Target: Death domain-containing protein, from Burkholderiaceae. MIAYLSERENIVEQVNAICLRLFDTWCETRSVTLLAYLMHCWPLVDSTPDALRRLGETMHDLRRYHADQMDDRGFQTLCEMADLLDELIGHPARAVRLVAVGEATE

Starting nanobody: QVQLQESGGGLVQAGGSLRLSCAASGIAISSAVPAWYRQTPGKQRERIAIIPNGIVLYYVDSVKGRFTISRDDAKNTMYLQMNSLIPEDTAVYYCNLFRLSGGRLDQFWGRGTQVTVSS

In silico complex, binder last:
């Protein structure tokens, strides 16, 4: 199989794993608002530009409007995920062509 | 009232298999985040698998490749298929549903079912 298809599948798995850690943290702290944002966009089923954009906007809103409800580690985790998503969004032509070839059976 | 009822536990020889079931009433499993936990005496409960929105996102390392979480929304039941069991899998197994609804965070637990793996 093509390495580029494996790369995007690995990124979806990484994002979902990071979000699971946030889910666990915010369940423990009973952070209802943060969980509501997260559960609207997680888990990712695919890496379409719309799915990635919606997750990125959610992470931005969390950092912008709700940072006071999370610790520094949670905030840094959101920053790291936002950077990962920006990289994927910043290469839409390559990502779309590789995903479309590998996702032709969708 | 929400109730979760586990079944399928018992005594099994090492290398054997069991299938645990967790039947839910008073809540639709499809509206919640299902998970399986286990607990051995003197230790905290350990999450072994979670399946949000029907997508398996996690197995604890000690069960990867041997256990499979699944759900059947029509029967309102979730399952844990346990293969290649080893004595270290001996524990009380609990089903768990997490639900966020109406600005409330609820977590529901079953009473647990004992699994004992003999060598």
């Amino acid at each position: 199989m093509i390495a580029y298809l494996s790369e995007r599948e690995n990124i979806v798995e990484q994002v979902n794993a990071i979000c699971l850690r946030l889910f666990d943290t915010w369940c423990e702290t009973r952070s209802v608002t943060l969980l509501a944002y997260l559960m609207h966009c997680w888990p990712l089923v695919d890496s379409t530009p719309d799915a990635l954009r919606r997750l990125g906007e959610t992470m931005h809103d969390l950092r912008r409007y709700h940072a006071d409800q999370m610790d520094d580690r949670g905030f840094q985790t959101l920053c790291e995920m936002a950077d990962l998503l920006d990289e994927l969004i910043g290469h839409p032509a390559r990502a779309v062509r590789l995903v479309a070839v590998g996702e032709a059976t969708e | 009232q929400v109730q979760l009822q586990e079944s399928g536990g018992g005594l099994v020889q090492a290398g054997g298999s069991l299938r645990l079931s967790c039947a839910a009433s008073g809540i639709a499993i499809s509206s919640a985040v299902p998970a399986w936990y286990r607990q051995t005496p003197g230790k905290q409960r350990e999450r072994i698998a979670i399946i949000p929105n029907g997508i398996v996102l996690y197995y604890v390392d000690s069960v990867k490749g041997r256990f499979t979480i699944s759900r059947d929304d029509a029967k309102n039941t979730m399952y844990l298929q346990m293969n290649s069991l080893i004595p270290e899998d001996t524990a009380v197994y609990y089903c768990n549903l997490f639900r966020l609804s109406g600005g409330r965070l609820d977590q529901f637990w079953g009473r647990g079912t004992q699994v004992t793996v003999s060598s």

No binder described here was ever made or tested; the structures, and the effects on binding, are all computed predictions.

### Pro52, Leu57 and Leu105

With Pro52→Tyr, Leu57→Gln and Leu105→Arg in place, the binder was predicted to bind the target far less readily, so the parent sequence stayed as it was. (Numbering runs sequentially along each chain.) In the parent, Pro52 and Leu57 in CDR2 packed on the target's Trp42 and Pro43, Leu57 also reaching Asn16. Leu105 in CDR3 packed on the target's Arg30 and Leu35, and its backbone hydrogen-bonded to Arg30. The model could not place the variant with confidence. Bringing a positive charge up to the target's Arg30 probably hurt, though the three mutations cannot be separated.

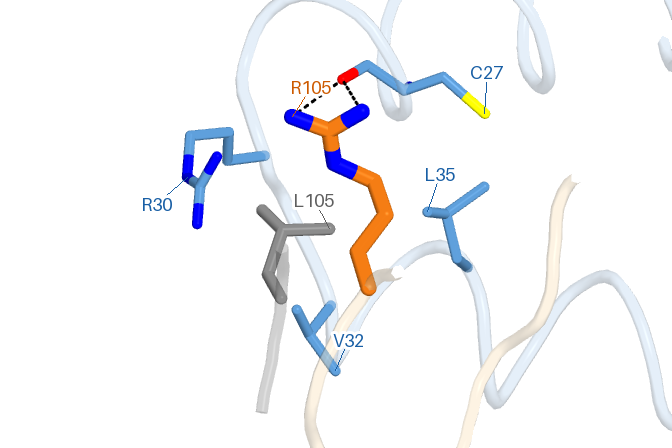
Leu105→Arg beside the target's Cys27, Arg30, Val32 and Leu35, with the old side chain gray, the new one orange and the target's residues blue. The close-ups each come from a single predicted structure, whose polar contacts are dashed; only those that persist from model to model count as bonds in the text.

### Leu57, Phe98 and Gly103

Once Leu57→Asn, Phe98→Tyr and Gly103→Ser were introduced, the predicted interaction persisted about unaltered, and the parent sequence was kept. Asn57 lost its steady contacts with the target. In CDR3, Tyr98 still packed on the target's Phe23 and Cys27 but gave up Leu35 and Met39, while residue 103 grazed Val32 before and after. Arg47 also lost its packing on Leu20. In return, Val56 packed on Pro43, and Tyr58 packed on Asn16 and its side chain hydrogen-bonded to that residue's backbone. These gains may have offset the losses.

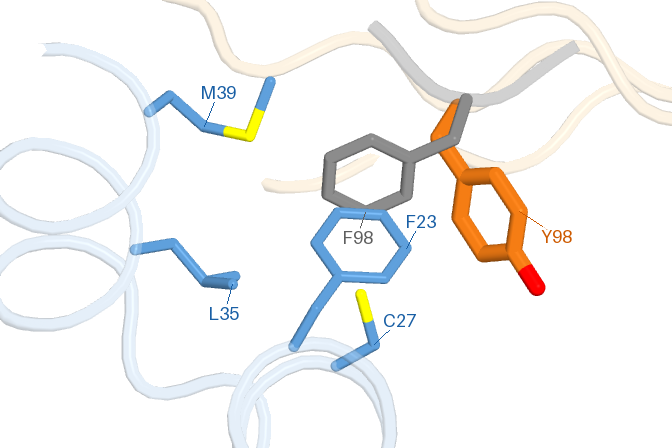
Phe98→Tyr with the target's Phe23, Cys27, Leu35 and Met39.

### Pro52, Leu57 and Leu100

Pro52→Val, Leu57→Lys and Leu100→Phe were predicted to render the binder less potent than the parent sequence, which was retained. Val52 kept the packing on the target's Trp42 and Pro43, but Lys57 held no steady contact. Phe100, in CDR3, stayed on Leu35, Ala36 and Met39 and lost Val32. New contacts from Asn53, Val56 and Tyr58 evidently did not compensate. A charged lysine is a poor substitute for leucine against Trp42 and Pro43, which may be part of the reason.

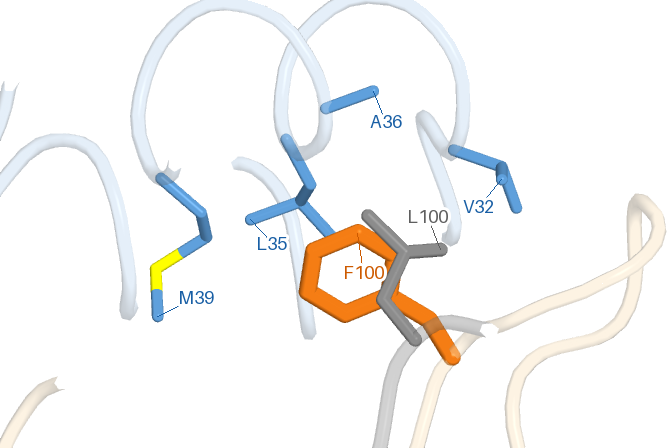
Leu100→Phe with the target's Val32, Leu35, Ala36 and Met39.

### Ile55

Carrying Ile55→Trp alone, the binder was predicted to bind the target less readily, so the mutation was dropped. Ile55 had packed on the target's Pro43 and Val45 from CDR2. Trp55 lost Pro43 and only grazed Val45. The whole pose shifted: Leu57 let go of Pro43, while Val56 picked it up. The likely reason is size, the tryptophan being too bulky for this spot.

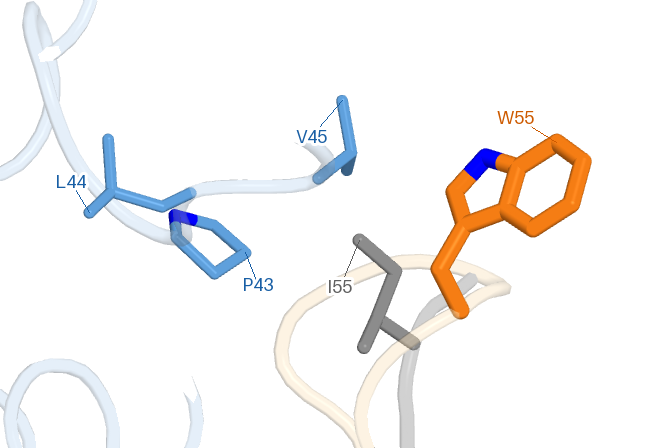
Ile55→Trp with the target's Pro43, Leu44 and Val45.

### Leu57, Tyr58, Phe98 and Leu105

Once Leu57→Pro, Tyr58→Asp, Phe98→Gln and Leu105→Val were introduced, the predicted interaction weakened greatly, and the parent sequence stood. Phe98 had filled a patch formed by the target's Phe23, Cys27, Leu35 and Met39, and Tyr58 had packed on Leu20. No trustworthy placement emerged for the variant, so its new contacts cannot be read. Putting polar glutamine and charged aspartate where aromatic rings had met apolar side chains probably contributed, but no single mutation can be blamed.

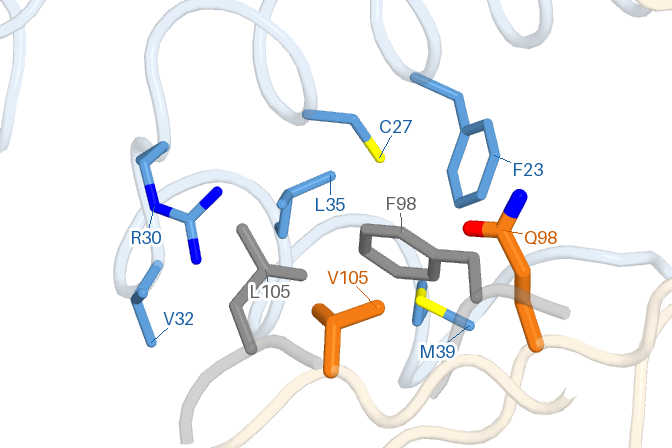
Leu105→Val and Phe98→Gln with the target's Phe23, Cys27, Arg30, Val32, Leu35 and Met39.

### Ile55, Phe98 and Gln107

Ile55→Val, Phe98→Leu and Gln107→Asp were predicted to render the binder more potent than the parent sequence, and all three were carried forward. Val55 kept Pro43 but lost Val45, and Leu98 kept only Phe23 of the four target residues Phe98 had touched. Gln107, in CDR3, had made no steady contact; Asp107 formed a salt bridge with the target's Arg30, as opposite charges would allow. Whether that bridge produced the gain cannot be told from three simultaneous changes.

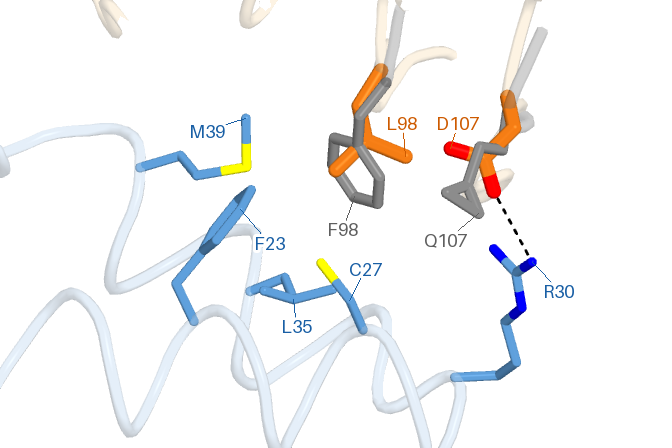
Phe98→Leu and Gln107→Asp with the target's Phe23, Cys27, Arg30, Leu35 and Met39.

### Gly103, Arg104 and Asp107

With Gly103→Thr, Arg104→Phe and Asp107→Glu, the binder was predicted to bind the target about as before, and none was adopted. Residues 103 and 104, in CDR3, made only marginal contact with the target's Val32, whichever side chain they carried. Glu107 kept the negative charge yet lost the salt bridge with Arg30. The simplest inference is that none of these contacts counted for much.

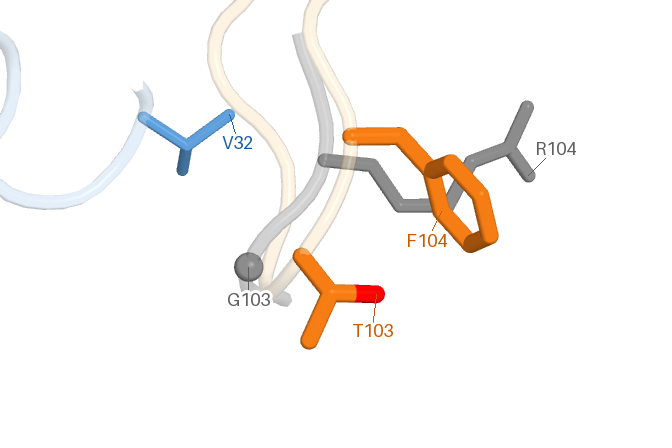
Gly103→Thr and Arg104→Phe with the target's Val32.

### Leu57, Gly103 and Leu105

Once Leu57→Trp, Gly103→Asn and Leu105→Pro were introduced, the predicted interaction weakened greatly, leaving the parent sequence in place. Trp57 actually gained contacts, adding the target's Ala17 and Leu20 to Asn16, Trp42 and Pro43. Asn103 touched Val32 as faintly as glycine had. Pro105 lost Cys27 and Leu35, though it packed on Arg30 and Val32 and its backbone hydrogen-bonded to Arg30. Leu100 lost Val32 and Ala36. The contacts do not fully explain so large a drop.

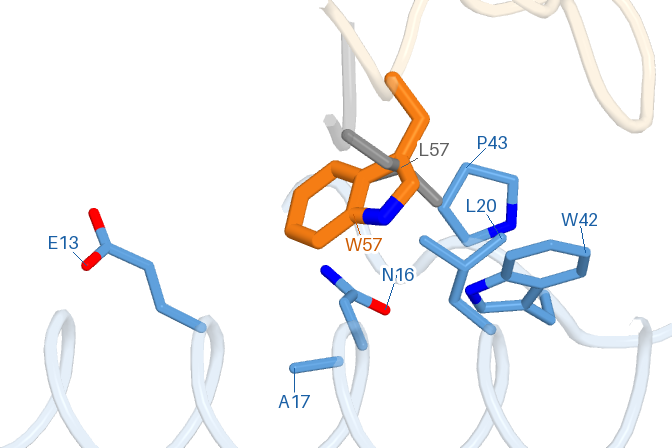
Leu57→Trp with the target's Glu13, Asn16, Ala17, Leu20, Trp42 and Pro43.

### Asp107 to tyrosine

Asp107→Tyr, on its own, was predicted to leave the binder about as potent as the parent sequence, which was not changed. The salt bridge with the target's Arg30 disappeared, since tyrosine carries no negative charge to pair with it, and Tyr107 only skimmed Cys27 and Arg30. The salt bridge therefore seems to have contributed little to predicted binding.

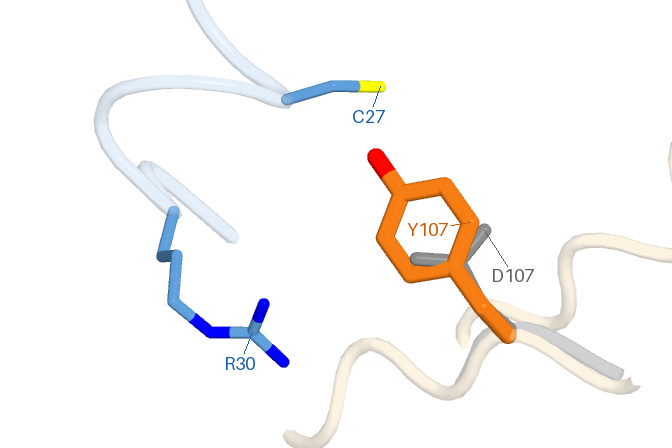
Asp107→Tyr with the target's Cys27 and Arg30.

### Asp107 to threonine

With Asp107→Thr as its only mutation, the binder was again predicted to bind the target about as before, and aspartate was retained. Uncharged Thr107 made no steady contact with the target, so the salt bridge to Arg30 was lost here too. Leu98 picked up packing on the target's Cys27, which may have made up for what little was lost.

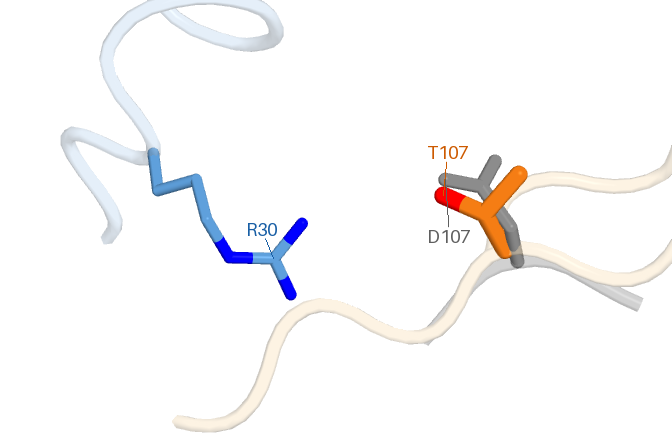
Asp107→Thr with the target's Arg30.

### Val33 to tyrosine

Once Val33→Tyr was introduced, the predicted interaction persisted about unaltered, and valine stayed. Val33, in CDR1, had packed only on the target's Phe23. The larger Tyr33 added Met39 and Trp42, and its side chain hydrogen-bonded to the backbone of Trp42. Meanwhile, the binder's Pro52 lost its own packing on Trp42, so the new contacts may partly have replaced an old one.

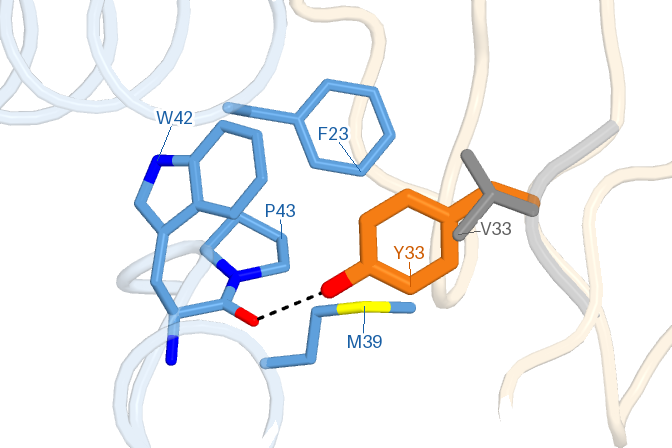
Val33→Tyr with the target's Phe23, Met39, Trp42 and Pro43.

### Val33, Leu98, Leu100 and Gly103

Val33→Leu, Leu98→Val, Leu100→Pro and Gly103→Asp were predicted to render the binder less potent than the parent sequence, and none was kept. Leu33 reached the target's Phe23, Met39 and Trp42, and Val98 held Phe23. Pro100 lost Val32 but kept Leu35, Ala36 and Met39; Asp103 still grazed Val32. The pose shifted, costing Val55 its hold on Pro43 and Leu57 its contacts with Asn16 and Trp42. That lost CDR2 packing is a plausible reason, whichever mutation caused it.

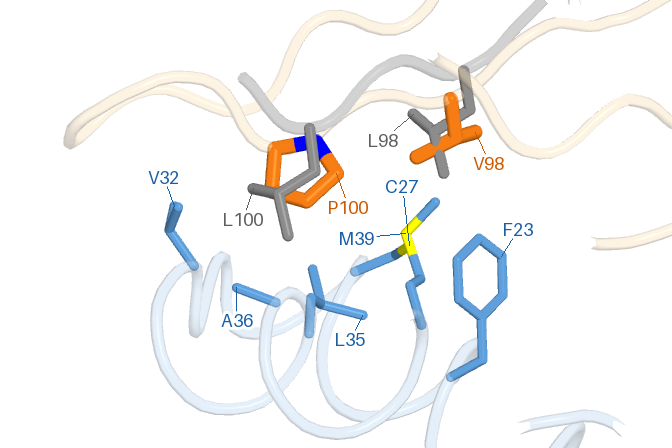
Leu100→Pro and Leu98→Val with the target's Phe23, Cys27, Val32, Leu35, Ala36 and Met39.

### Val33, Leu98, Leu100 and Asp107

With Val33→Glu, Leu98→Ala, Leu100→Ile and Asp107→Glu, the binder was predicted to bind the target far less readily, so the parent sequence remained. Val33 and Leu98 had both packed on the target's Phe23, and Leu100 on Val32, Leu35, Ala36 and Met39. The variant had no reliable modelled placement. A negative charge at position 33, facing the aromatic Phe23, is a likely contributor, but the mutations came together.

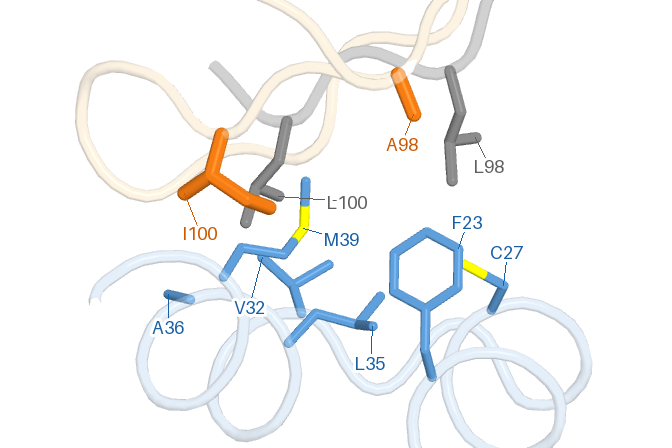
Leu100→Ile and Leu98→Ala with the target's Phe23, Cys27, Val32, Leu35, Ala36 and Met39.

### Leu57 to isoleucine

Once Leu57→Ile was introduced, the predicted interaction strengthened, and isoleucine entered the parent sequence. Ile57 kept the target's Asn16, Trp42 and Pro43 and added Leu20, while neighboring Asn53 lost its packing on Pro43. The two side chains match in size and polarity, so the extra apolar contact with Leu20 is the most visible candidate for the gain.

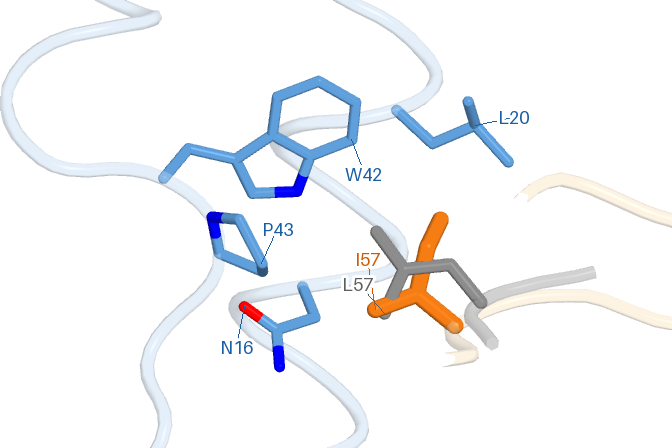
Leu57→Ile with the target's Asn16, Leu20, Trp42 and Pro43.

### Val33, Pro52, Ile57 and Tyr58

Val33→Ile, Pro52→Val, Ile57→Leu and Tyr58→Gly were predicted to render the binder more potent than the parent sequence, and all four were carried forward, returning position 57 to leucine. Ile33 and Val52 both added the target's Met39 to their earlier contacts. Leu57 gave up Leu20, and Gly58 barely met it. Asn53's side chain now hydrogen-bonded to the backbones of Met39 and Trp42. The added apolar contact with Met39 may have helped, but the gain belongs to the set.

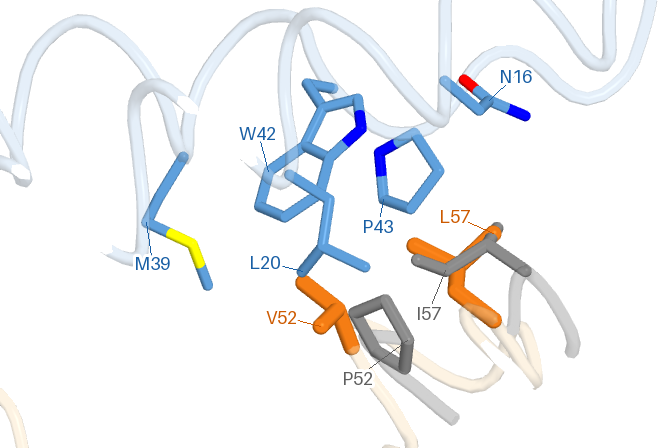
Ile57→Leu and Pro52→Val with the target's Asn16, Leu20, Met39, Trp42 and Pro43.

### Asn53, Val55, Arg104 and Leu105

With Asn53→Tyr, Val55→Leu, Arg104→Val and Leu105→Ile, the binder was predicted to bind the target less readily, and the parent sequence was kept. Tyr53 packed on the target's Met39 and Pro43 but lost both hydrogen bonds. Leu55 held Pro43, and Val104 lost its faint touch on Val32. Ile105 gained Val32 and Leu35 but lost Cys27 and the backbone hydrogen bond to Arg30. Packing probably did not repay the lost hydrogen bonds.

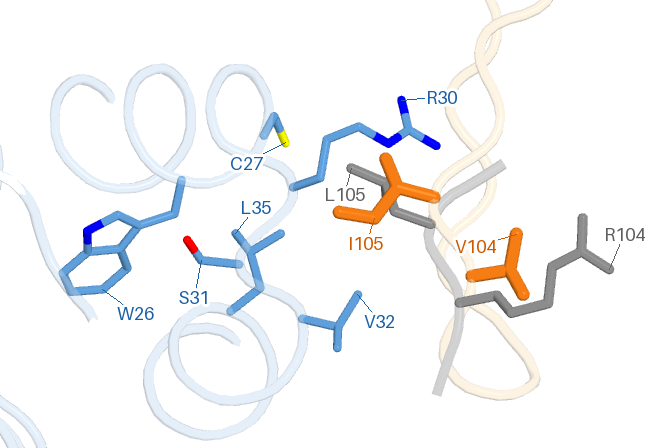
Leu105→Ile and Arg104→Val with the target's Trp26, Cys27, Arg30, Ser31, Val32 and Leu35.

### Asn53, Val55, Leu57 and Leu105

Once Asn53→Lys, Val55→Ile, Leu57→Phe and Leu105→Ile were introduced, the predicted interaction weakened, and none was adopted. Lys53 preserved the side-chain hydrogen bonds to the backbones of Met39 and Trp42 and added packing on Met39 and Pro43. Ile55 kept Pro43. Phe57 traded Asn16 for Leu20. Ile105 again lost Cys27 and the backbone hydrogen bond to Arg30, a plausible but unproven reason for the decline.

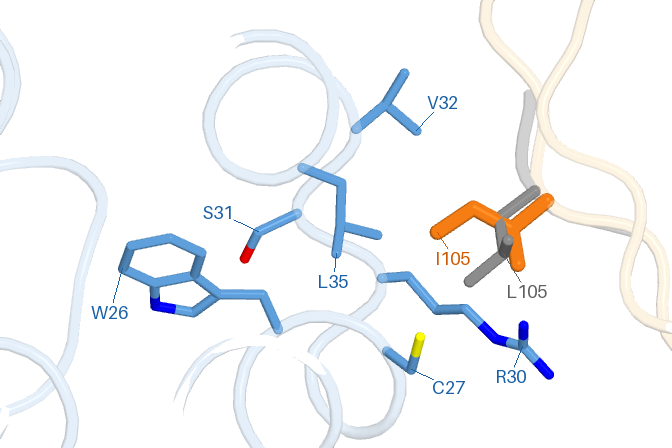
Leu105→Ile with the target's Trp26, Cys27, Arg30, Ser31, Val32 and Leu35.

### Val52, Leu100 and Asp107

Val52→Met, Leu100→Asn and Asp107→Tyr were predicted to render the binder less potent than the parent sequence, which stood unchanged. Met52 exchanged the target's Met39 for Phe23 while keeping Trp42 and Pro43. Asn100 lost Val32 and Leu35 and packed on Met39 instead. Tyr107 gave up the salt bridge with Arg30, a loss that had mattered little by itself in an earlier parent. Polar asparagine in place of leucine against apolar side chains is the likelier problem.

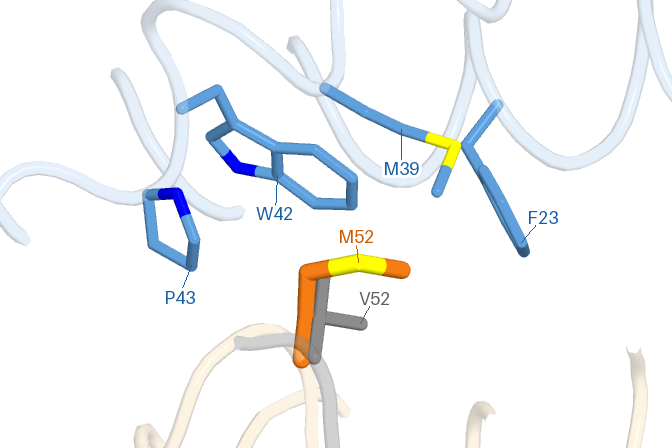
Val52→Met with the target's Phe23, Met39, Trp42 and Pro43.

### What this target wants from a binder

The best design overall was the parent sequence left after the last variant, predicted to bind far better than the starting nanobody. It differs by Val33→Ile, Pro52→Val, Ile55→Val, Tyr58→Gly, Phe98→Leu and Gln107→Asp.

Final nanobody: QVQLQESGGGLVQAGGSLRLSCAASGIAISSAIPAWYRQTPGKQRERIAIIVNGVVLGYVDSVKGRFTISRDDAKNTMYLQMNSLIPEDTAVYYCNLLRLSGGRLDDFWGRGTQVTVSS

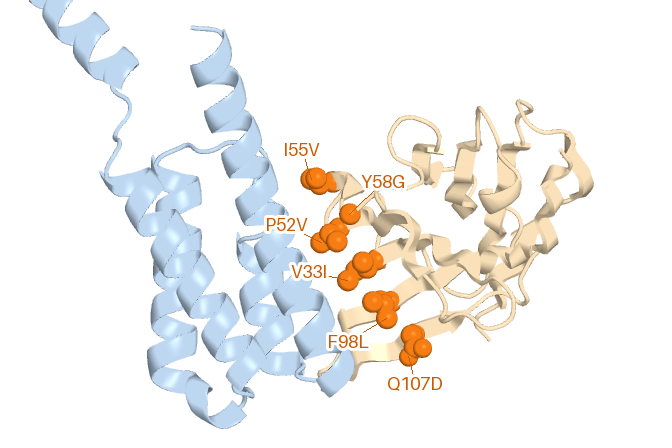
The whole final complex, with the target pale blue, the binder pale orange and the side chains that differ from the start shown as orange spheres.

The predictions favor a mostly apolar binder surface against the target's Phe23, Val32, Leu35, Met39, Trp42 and Pro43. Position 33 suits a medium-sized apolar side chain; tyrosine was tolerated, while glutamate appeared in a much weaker set. At 52, valine serves well in the final design. At 55, compact valine is favored and tryptophan, tested alone, was not.

Position 57 favors leucine or isoleucine. Asparagine was tolerated in one combination, but sets containing glutamine, lysine, proline, tryptophan or phenylalanine all fell behind. Leucine is also the safest choice at 98, 100 and 105. Phenylalanine and tyrosine were workable at 98 in earlier designs, whereas every set that altered 100 or 105 was predicted to be weaker. Since those changes always came with others, their individual costs remain uncertain.

Polar groups have narrower roles. Asn53 offers side-chain hydrogen bonds to the backbones of Met39 and Trp42, and Arg47 a salt bridge to Asp24; Arg47 was never varied, so its worth is untested. Asp107 pairs with Arg30 but looks replaceable, and positions 103 and 104 offer little leverage. The predictions advise against placing charge or bulk in the apolar contact area without a clear partner, and against judging a mutation by its number of contacts alone.